Client: The target is a flavin reductase family protein from Chloroflexota: MTSDSPAIDPRHFRDVAGSFATGVTVVTTHDDEHGPHGMTANAVSSLSLDPTLFLVCVEIHAGSFEAMERAGGFAVNMLAADQEDVSRFFAQRNDPDDPMGSHGWTMSDGGSPLLDGALAWVDCRTHSVLDGGDHKIFVGEVTGCEVARPDADPLLFFRGRYRAIVAEAE

The starting design is a 74-residue minibinder: MSKEELQREFYSILHDAKNLVYAIEAFREDAKEAIESGDPEAYKKLFAHFQMIVKSSENIIAAFESLVEKVEQQ

Predicted structure:
């Protein structure tokens, strides 16, 4: 019956892919005409040490996709365990007149918002944009980075739900 | 508004609507865990999550209403 078998069910694939635990980020951009934007993302990875590259996979229909293309740069804000509310805010459709909500931020030297309270951040100039089916892969050349809260635990994501690191007893 | 612009806005709203379904499914699982644990902090997080779902729903509806207005004004 292999000729009658359906293609891989995208829902099933998403559930399987969720078994790969990740951190959680908010990817932020800015341009003068449209202002700041942010989106929650966990399909991210460091890519290269020479040159220093970081990548973000962005669905073409995501609310911030055009903002990413226009800006020519972005920051990756790695969230701390106490920032689940930040993650949920940037994962949902927001009021277009209040794209950052109550969440504080400062502008990086490269022109992208850096979220207050982030565990770490990577500031990028867009290096290349590659096809990935219903996503594009934004490859950023790293122009700045910092571990802002070295003692904080990361916010984790596993099988569609937020998780935390269990403190070591010893 | 061009046909391409209209399609782009429609698919953006549809994308957010699909993500809302995933958020609701996650909420259901978080609710099961909160009930089993009885942890007051889990209940606070659950309520906050619910409020964000409601707000996202309202924003999606508003986006469709705005799109309808743009179509009617062509």
């Amino acid at each position: 019956m292999t000729s009658d078998s359906p293609a891989i069910d995208p829902r099933h694939f998403r559930d399987v892919a969720g078994s790969f635990a990740t951190g959680v980020t908010v990817v932020t951009t800015h341009d003068d005409e449209h202002g700041p934007h942010g989106m929650t993302a966990n399909a991210v990875s460091s890519l290269s040490l020479d040159p220093t590259l970081f990548l973000v996979c962005v669905e073409i229909h995501a609310g911030s996709f055009e903002a990413m293309e226009r800006a020519g740069g972005f920051a990756v804000n790695m969230l701390a365990a106490d920032q689940e509310d930040v993650s949920r805010f940037f994962a949902q459709r927001n009021d277009p007149d209040d794209p950052m909500g109550s969440h504080g931020w400062t502008m990086s030297d490269g022109g992208s918002p850096l979220l207050d309270g982030a565990l770490a951040w990577v500031d990028c100039r867009t290096h290349s944009v590659l096809d990935g089916g219903d996503h594009k892969i934004f490859v950023g050349e790293v122009t700045g980075c910092e571990v802002a809260r070295p003692d904080a635990d990361p916010l984790l994501f596993f099988r569609g739900r937020y998780r935390a690191i269990v403190a070591e007893a010893e | 508004m061009s046909k391409e612009e209209l399609q782009r806005e429609f698919y953006s709203i549809l994308h957010d609507a699909k993500n809302l379904v995933y958020a609701i499914e996650a909420f259901r699982e978080d609710a099961k865990e909160a009930i089993e644990s009885g942890d007051p902090e889990a209940y606070k997080k659950l309520f906050a999550h619910f409020q964000m779902i409601v707000k996202s729903s309202e924003n999606i509806i508003a986006a469709f209403e705005s799109l309808v207005e743009k179509v009617e004004q062509q």

Consultant: Every structure and outcome here comes from comparing predictions, and none is measured.

Client: What does A23I/E25Q do? In the binder's first helix, Ala23 grazes the target's Gln92, and Glu25 forms salt bridges with its Arg11 and Arg14.

Consultant: Computed binding holds level, so the starting design remains the running best. Ile23 rests against Gln92 and hydrogen bonds to the target's backbone appear elsewhere, while Gln25 loses the bridges. The gains and losses may cancel.

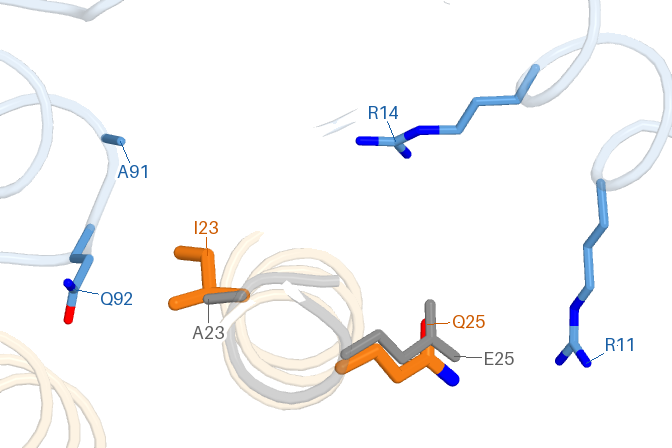
A23I/E25Q near the target's Arg11, Arg14, Ala91 and Gln92, with old side chains gray, new ones orange and target residues blue. Dashes in these pictures mark polar contacts in a single prediction; the description keeps to bonds found in a majority of the models.

Client: And R8E/E29S? Binder Arg8 pairs with target Glu66, and binder Glu29 lies against target Arg161.

Consultant: This mutant ranks worse and is dropped. Ser29 still touches Arg161, but Glu8 puts a negative charge beside Glu66, and binder Asp30 now sits near target Glu84. Repulsion between acids is a likely cause.

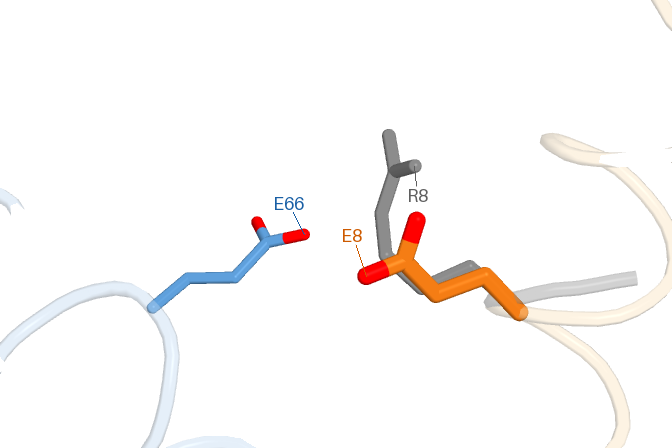
R8E beside the target's Glu66.

Client: What about A26M/I53L? Ala26 just brushes target Gly160, and Ile53, in the second helix, has no lasting hold on the target.

Consultant: Computed binding goes up, making this the running best. Met26 reaches the target's Phe157 and Tyr162, aromatic strand residues that suit a long, flexible, nonpolar side chain. That probably helps, although Leu53, still without lasting contact, could contribute indirectly.

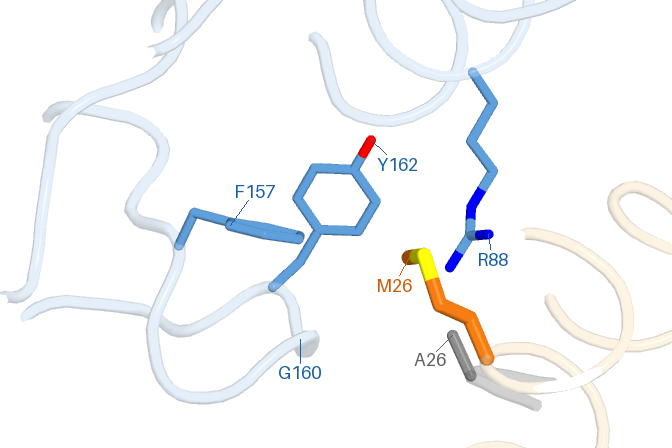
A26M with the target's Arg88, Phe157, Gly160 and Tyr162.

Client: How does D30W/A63E fare? Asp30 bridges the target's Arg88 and Arg161, while Ala63 skims its Arg93.

Consultant: It ranks far worse and is discarded. The model cannot place the binder reliably, so the new contacts are unknown. Replacing an acid between arginines with a bulky ring is a plausible cause, but Glu63 may share the blame.

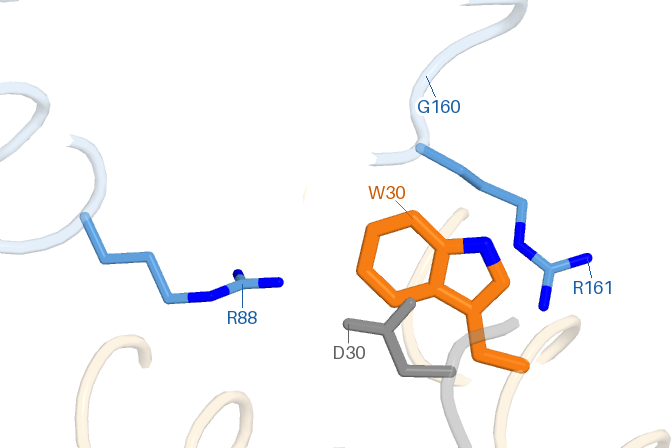
D30W with the target's Arg88, Gly160 and Arg161.

Client: Next is S12I/A62K. Ser12 lightly touches the target's His61, Gly63 and Arg93, and binder Ala62 makes no consistent contact.

Consultant: The ranking hardly moves, and the running best stands. Ile12 only grazes His61 and Arg93, and Lys62 finds no partner, so both seem peripheral.

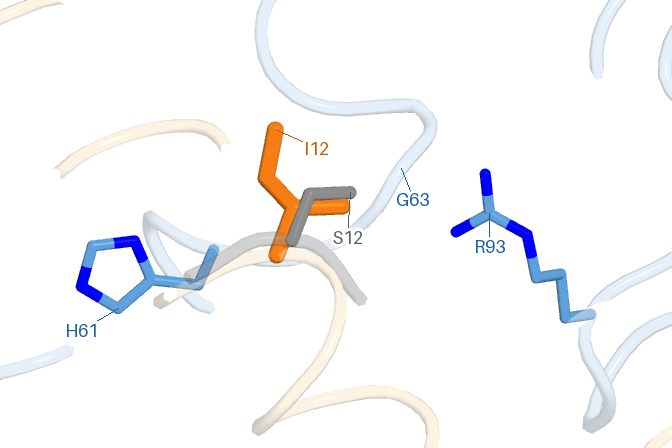
S12I near the target's His61, Gly63 and Arg93.

Client: What happens with S12G/Y22Q? Ser12 has those same light contacts, and Tyr22 leans on target Arg14.

Consultant: Computed binding stays about the same, and neither substitution is kept. Gly12 still skims His61 and Arg93, Gln22 only brushes Arg14, and binder Glu25 loses its bridge to Arg11. The tyrosine ring appears dispensable.

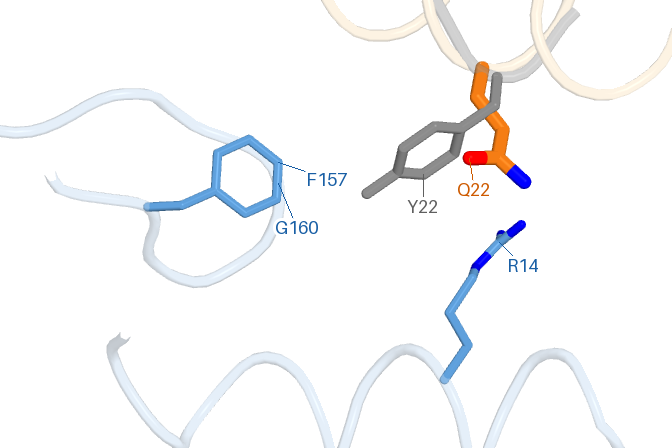
Y22Q with the target's Arg14, Phe157 and Gly160.

Client: And M26D/H49Q? Met26 sits against the target's Phe157 and Tyr162, and His49, in the second helix, touches and hydrogen-bonds to its Arg88.

Consultant: This mutant ranks about level, leaving the running best in place. Asp26 gives up the aromatic contacts for salt bridges to Arg88 and Arg161, and its backbone hydrogen-bonds to Arg161. Gln49 touches Arg88 without the hydrogen bond, and binder Arg8 and Glu25 lose contacts. The new charge pairs may just offset these losses.

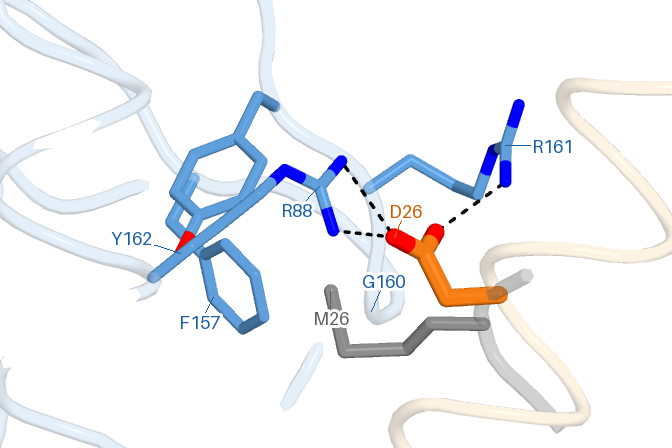
M26D among the target's Arg88, Phe157, Gly160, Arg161 and Tyr162.

Client: What of E29F/D30N? Glu29 touches target Arg161, and Asp30 pairs with both that residue and Arg88.

Consultant: Down goes computed binding, and the mutant is set aside. Phe29 keeps contact with Arg161, but Asn30 forms no bridges and only grazes Arg88. Asparagine is nearly aspartate's shape, which suggests that this arginine-rich patch favors negative charge, removed here at both positions.

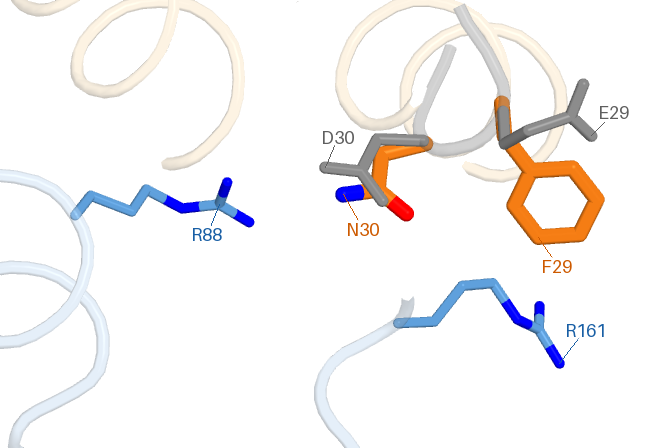
E29F/D30N facing the target's Arg88 and Arg161.

Client: Then E29L/E33K? Both glutamates lie against target Arg161, and Glu33 forms a salt bridge with it.

Consultant: It ranks worse, so the glutamates stay. Leu29 hardly reaches Arg161, while Lys33 presses a positive charge against it. Attraction turning into repulsion probably hurts, though binder Arg8 also loses its snug fit with target Glu66.

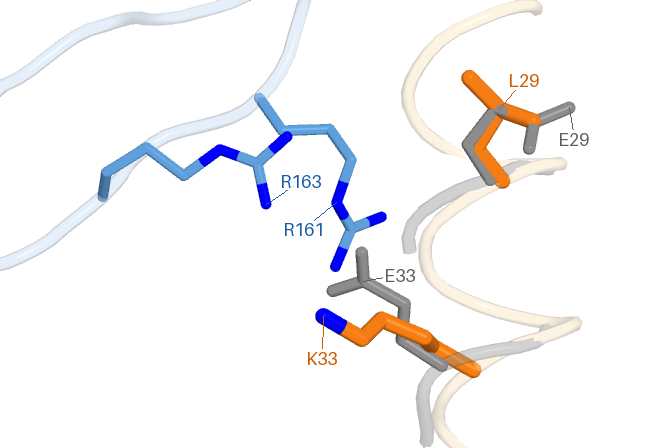
E29L/E33K near the target's Arg161 and Arg163.

Client: How about S12I/D16E? Ser12 is at the fringe near target His61, and Asp16 lies against target Arg93 in a salt bridge.

Consultant: Computed binding goes down, and neither is carried forward. Ile12 makes only light contacts, Glu16 keeps the bridge, and binder Arg8 fits less closely against Glu66. Since S12I appears in an earlier level mutant, the longer acid is the likelier culprit, but the contacts do not clearly show why.

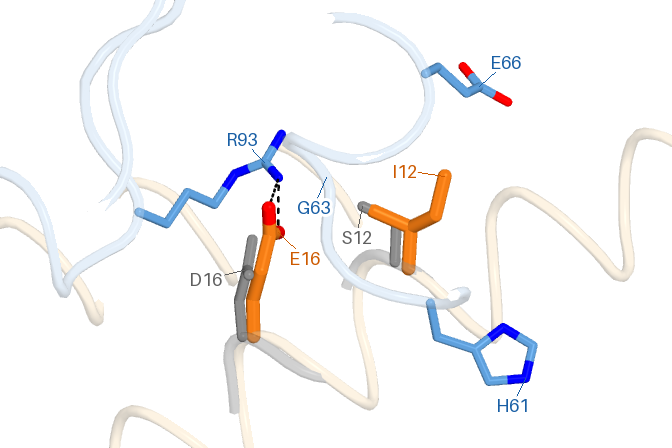
S12I/D16E with the target's His61, Gly63, Glu66 and Arg93.

Client: What comes of H15Y/M26L? His15 nestles against the target's Glu59, His61 and Ala62, hydrogen-bonding to Glu59, and Met26 meets its Phe157 and Tyr162.

Consultant: There is no real change in rank, or in the running best. Tyr15 keeps those neighbors without the hydrogen bond, and Leu26 contacts Arg88, Arg161 and Tyr162. Elsewhere, binder Tyr22 gains a hydrogen bond while Glu25 and Ser56 lose polar contacts. Preserved packing may explain the tolerance.

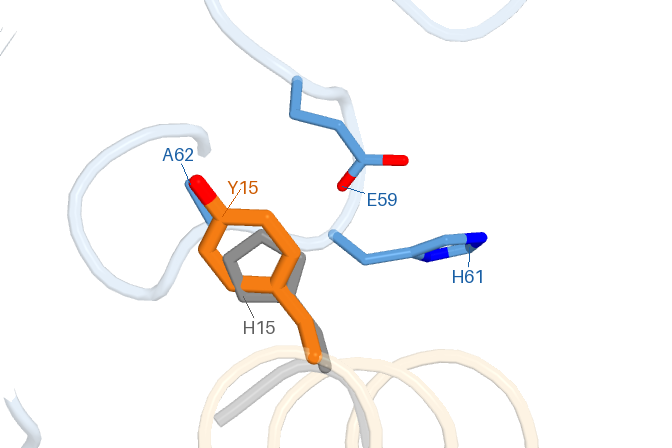
H15Y beside the target's Glu59, His61 and Ala62.

Client: And Y22D/H49Y? Tyr22 rests on target Arg14, and His49 touches and hydrogen-bonds to target Arg88.

Consultant: The mutant ranks better and becomes the running best. Asp22 forms a salt bridge with Arg14, Tyr49 keeps both kinds of contact with Arg88, and Met26's backbone gains a hydrogen bond to Arg161. Charge pairing would explain why aspartate might help where neutral glutamine does not seem to, but the larger ring at 49 could also matter.

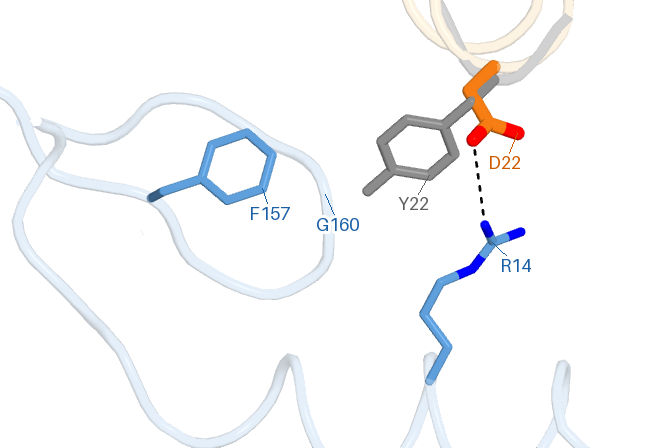
Y22D with the target's Arg14, Phe157 and Gly160.

Client: What does M52L/A62K give? In the second helix, Met52 contacts target Arg88, and Ala62 has no regular partner.

Consultant: Up goes computed binding, and both substitutions join the running best. Leu52 fits against the target's Arg88, Phe89 and Gln92, and binder Leu53 now meets Gln92, although Arg8 loosens against Glu66. Lys62 stays unengaged, as in the earlier level mutant, so the branched leucine's broader packing is the likelier reason.

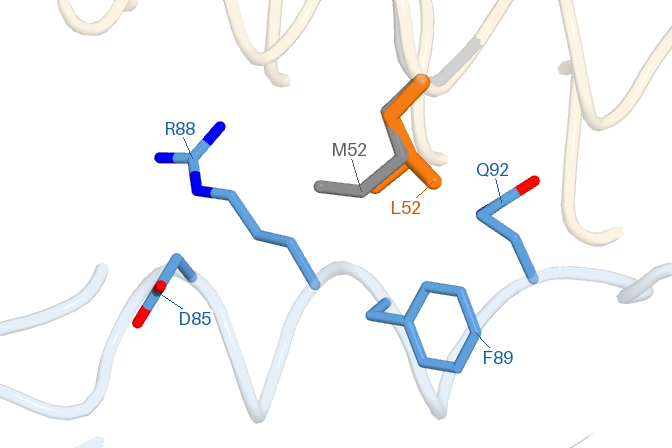
M52L with the target's Asp85, Arg88, Phe89 and Gln92.

Client: How does L20S/E29Y compare? Leu20 grazes target Gln92, and Glu29 now only brushes target Arg161.

Consultant: It ranks worse and is not kept. Ser20 still grazes Gln92, and Tyr29 has no lasting contact. Binder Ser56 gains a hydrogen bond to Arg93's backbone, while Met26 loses its own to Arg161. Every mutant replacing Glu29 ranks worse, hinting that its charge helps, but each carries another substitution.

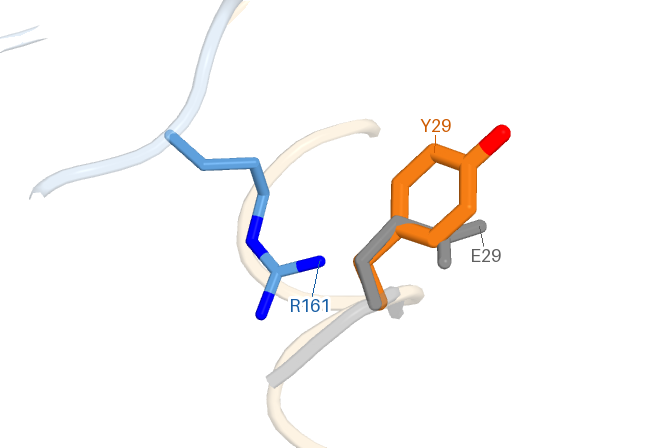
E29Y near the target's Arg161.

Client: And D16V/A63V? Asp16 forms a salt bridge with target Arg93, which Ala63 skims.

Consultant: Computed binding goes down sharply, and the running best is unchanged. Val16 touches Arg93 but cannot pair with its charge, and Val63 still only skims it. Binder Ile60 and Leu53 lose their packing, and new contacts, including a bridge from binder Lys18 to target Glu59, do not compensate. The lost Arg93 bridge is a likely cause, though both steep falls also involve enlarging Ala63.

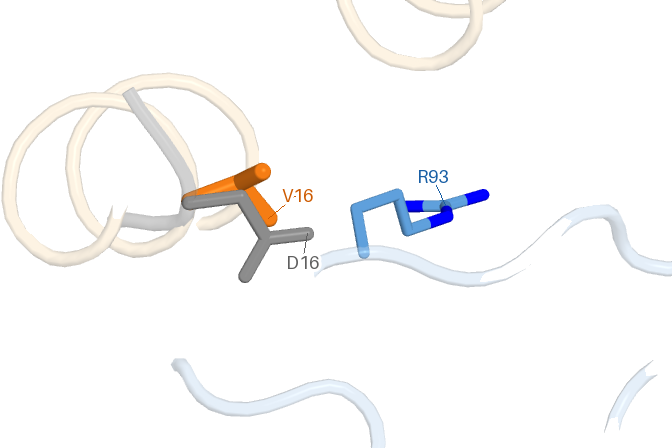
D16V beside the target's Arg93.

Client: Which design is best overall?

Consultant: The one carrying Y22D/A26M/H49Y/M52L/I53L/A62K. It ranks far better than the start, with a confidently predicted interface: MSKEELQREFYSILHDAKNLVDAIEMFREDAKEAIESGDPEAYKKLFAYFQLLVKSSENIIKAFESLVEKVEQQ

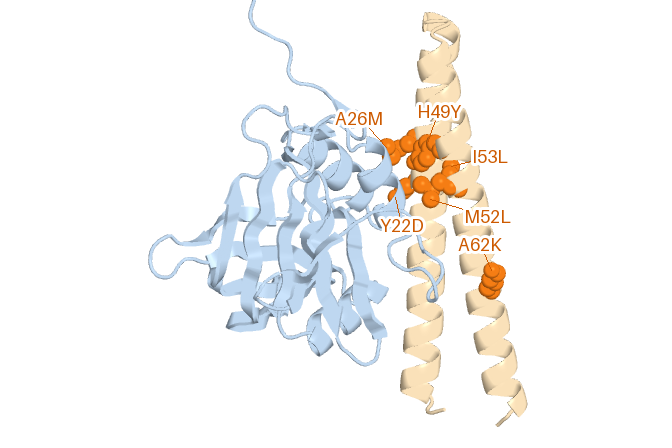
The whole final complex, with the target pale blue, the binder pale orange and side chains that differ from the start as orange spheres.

Client: So what does this target want from a binder?

Consultant: The predictions favor acids facing its arginines: binder Asp16 at Arg93, Asp22 at Arg14, Asp30 at Arg88 and Arg161, and Glu33 at Arg161, with Glu29 nearby. Its Glu66 suits a positive partner, binder Arg8.

They also favor close packing, with binder Met26 against Tyr162, Tyr49 against Arg88, Leu52 against Arg88, Phe89 and Gln92, Leu53 against Gln92, and Ile60 against Arg93. The rings of binder Tyr11 and His15 cover the target's His61 loop, while Ser56 and Asn59 hydrogen-bond to Gln92 and Arg93's backbone. Binder positions 12 and 62 look tolerant, and 26 appears to accept leucine or aspartate too.

With the caveat that every substitution comes in a pair, the predictions argue against reversing charges at 8 or 33, removing the acids at 16, 29 or 30, lengthening Asp16, and enlarging Ala63.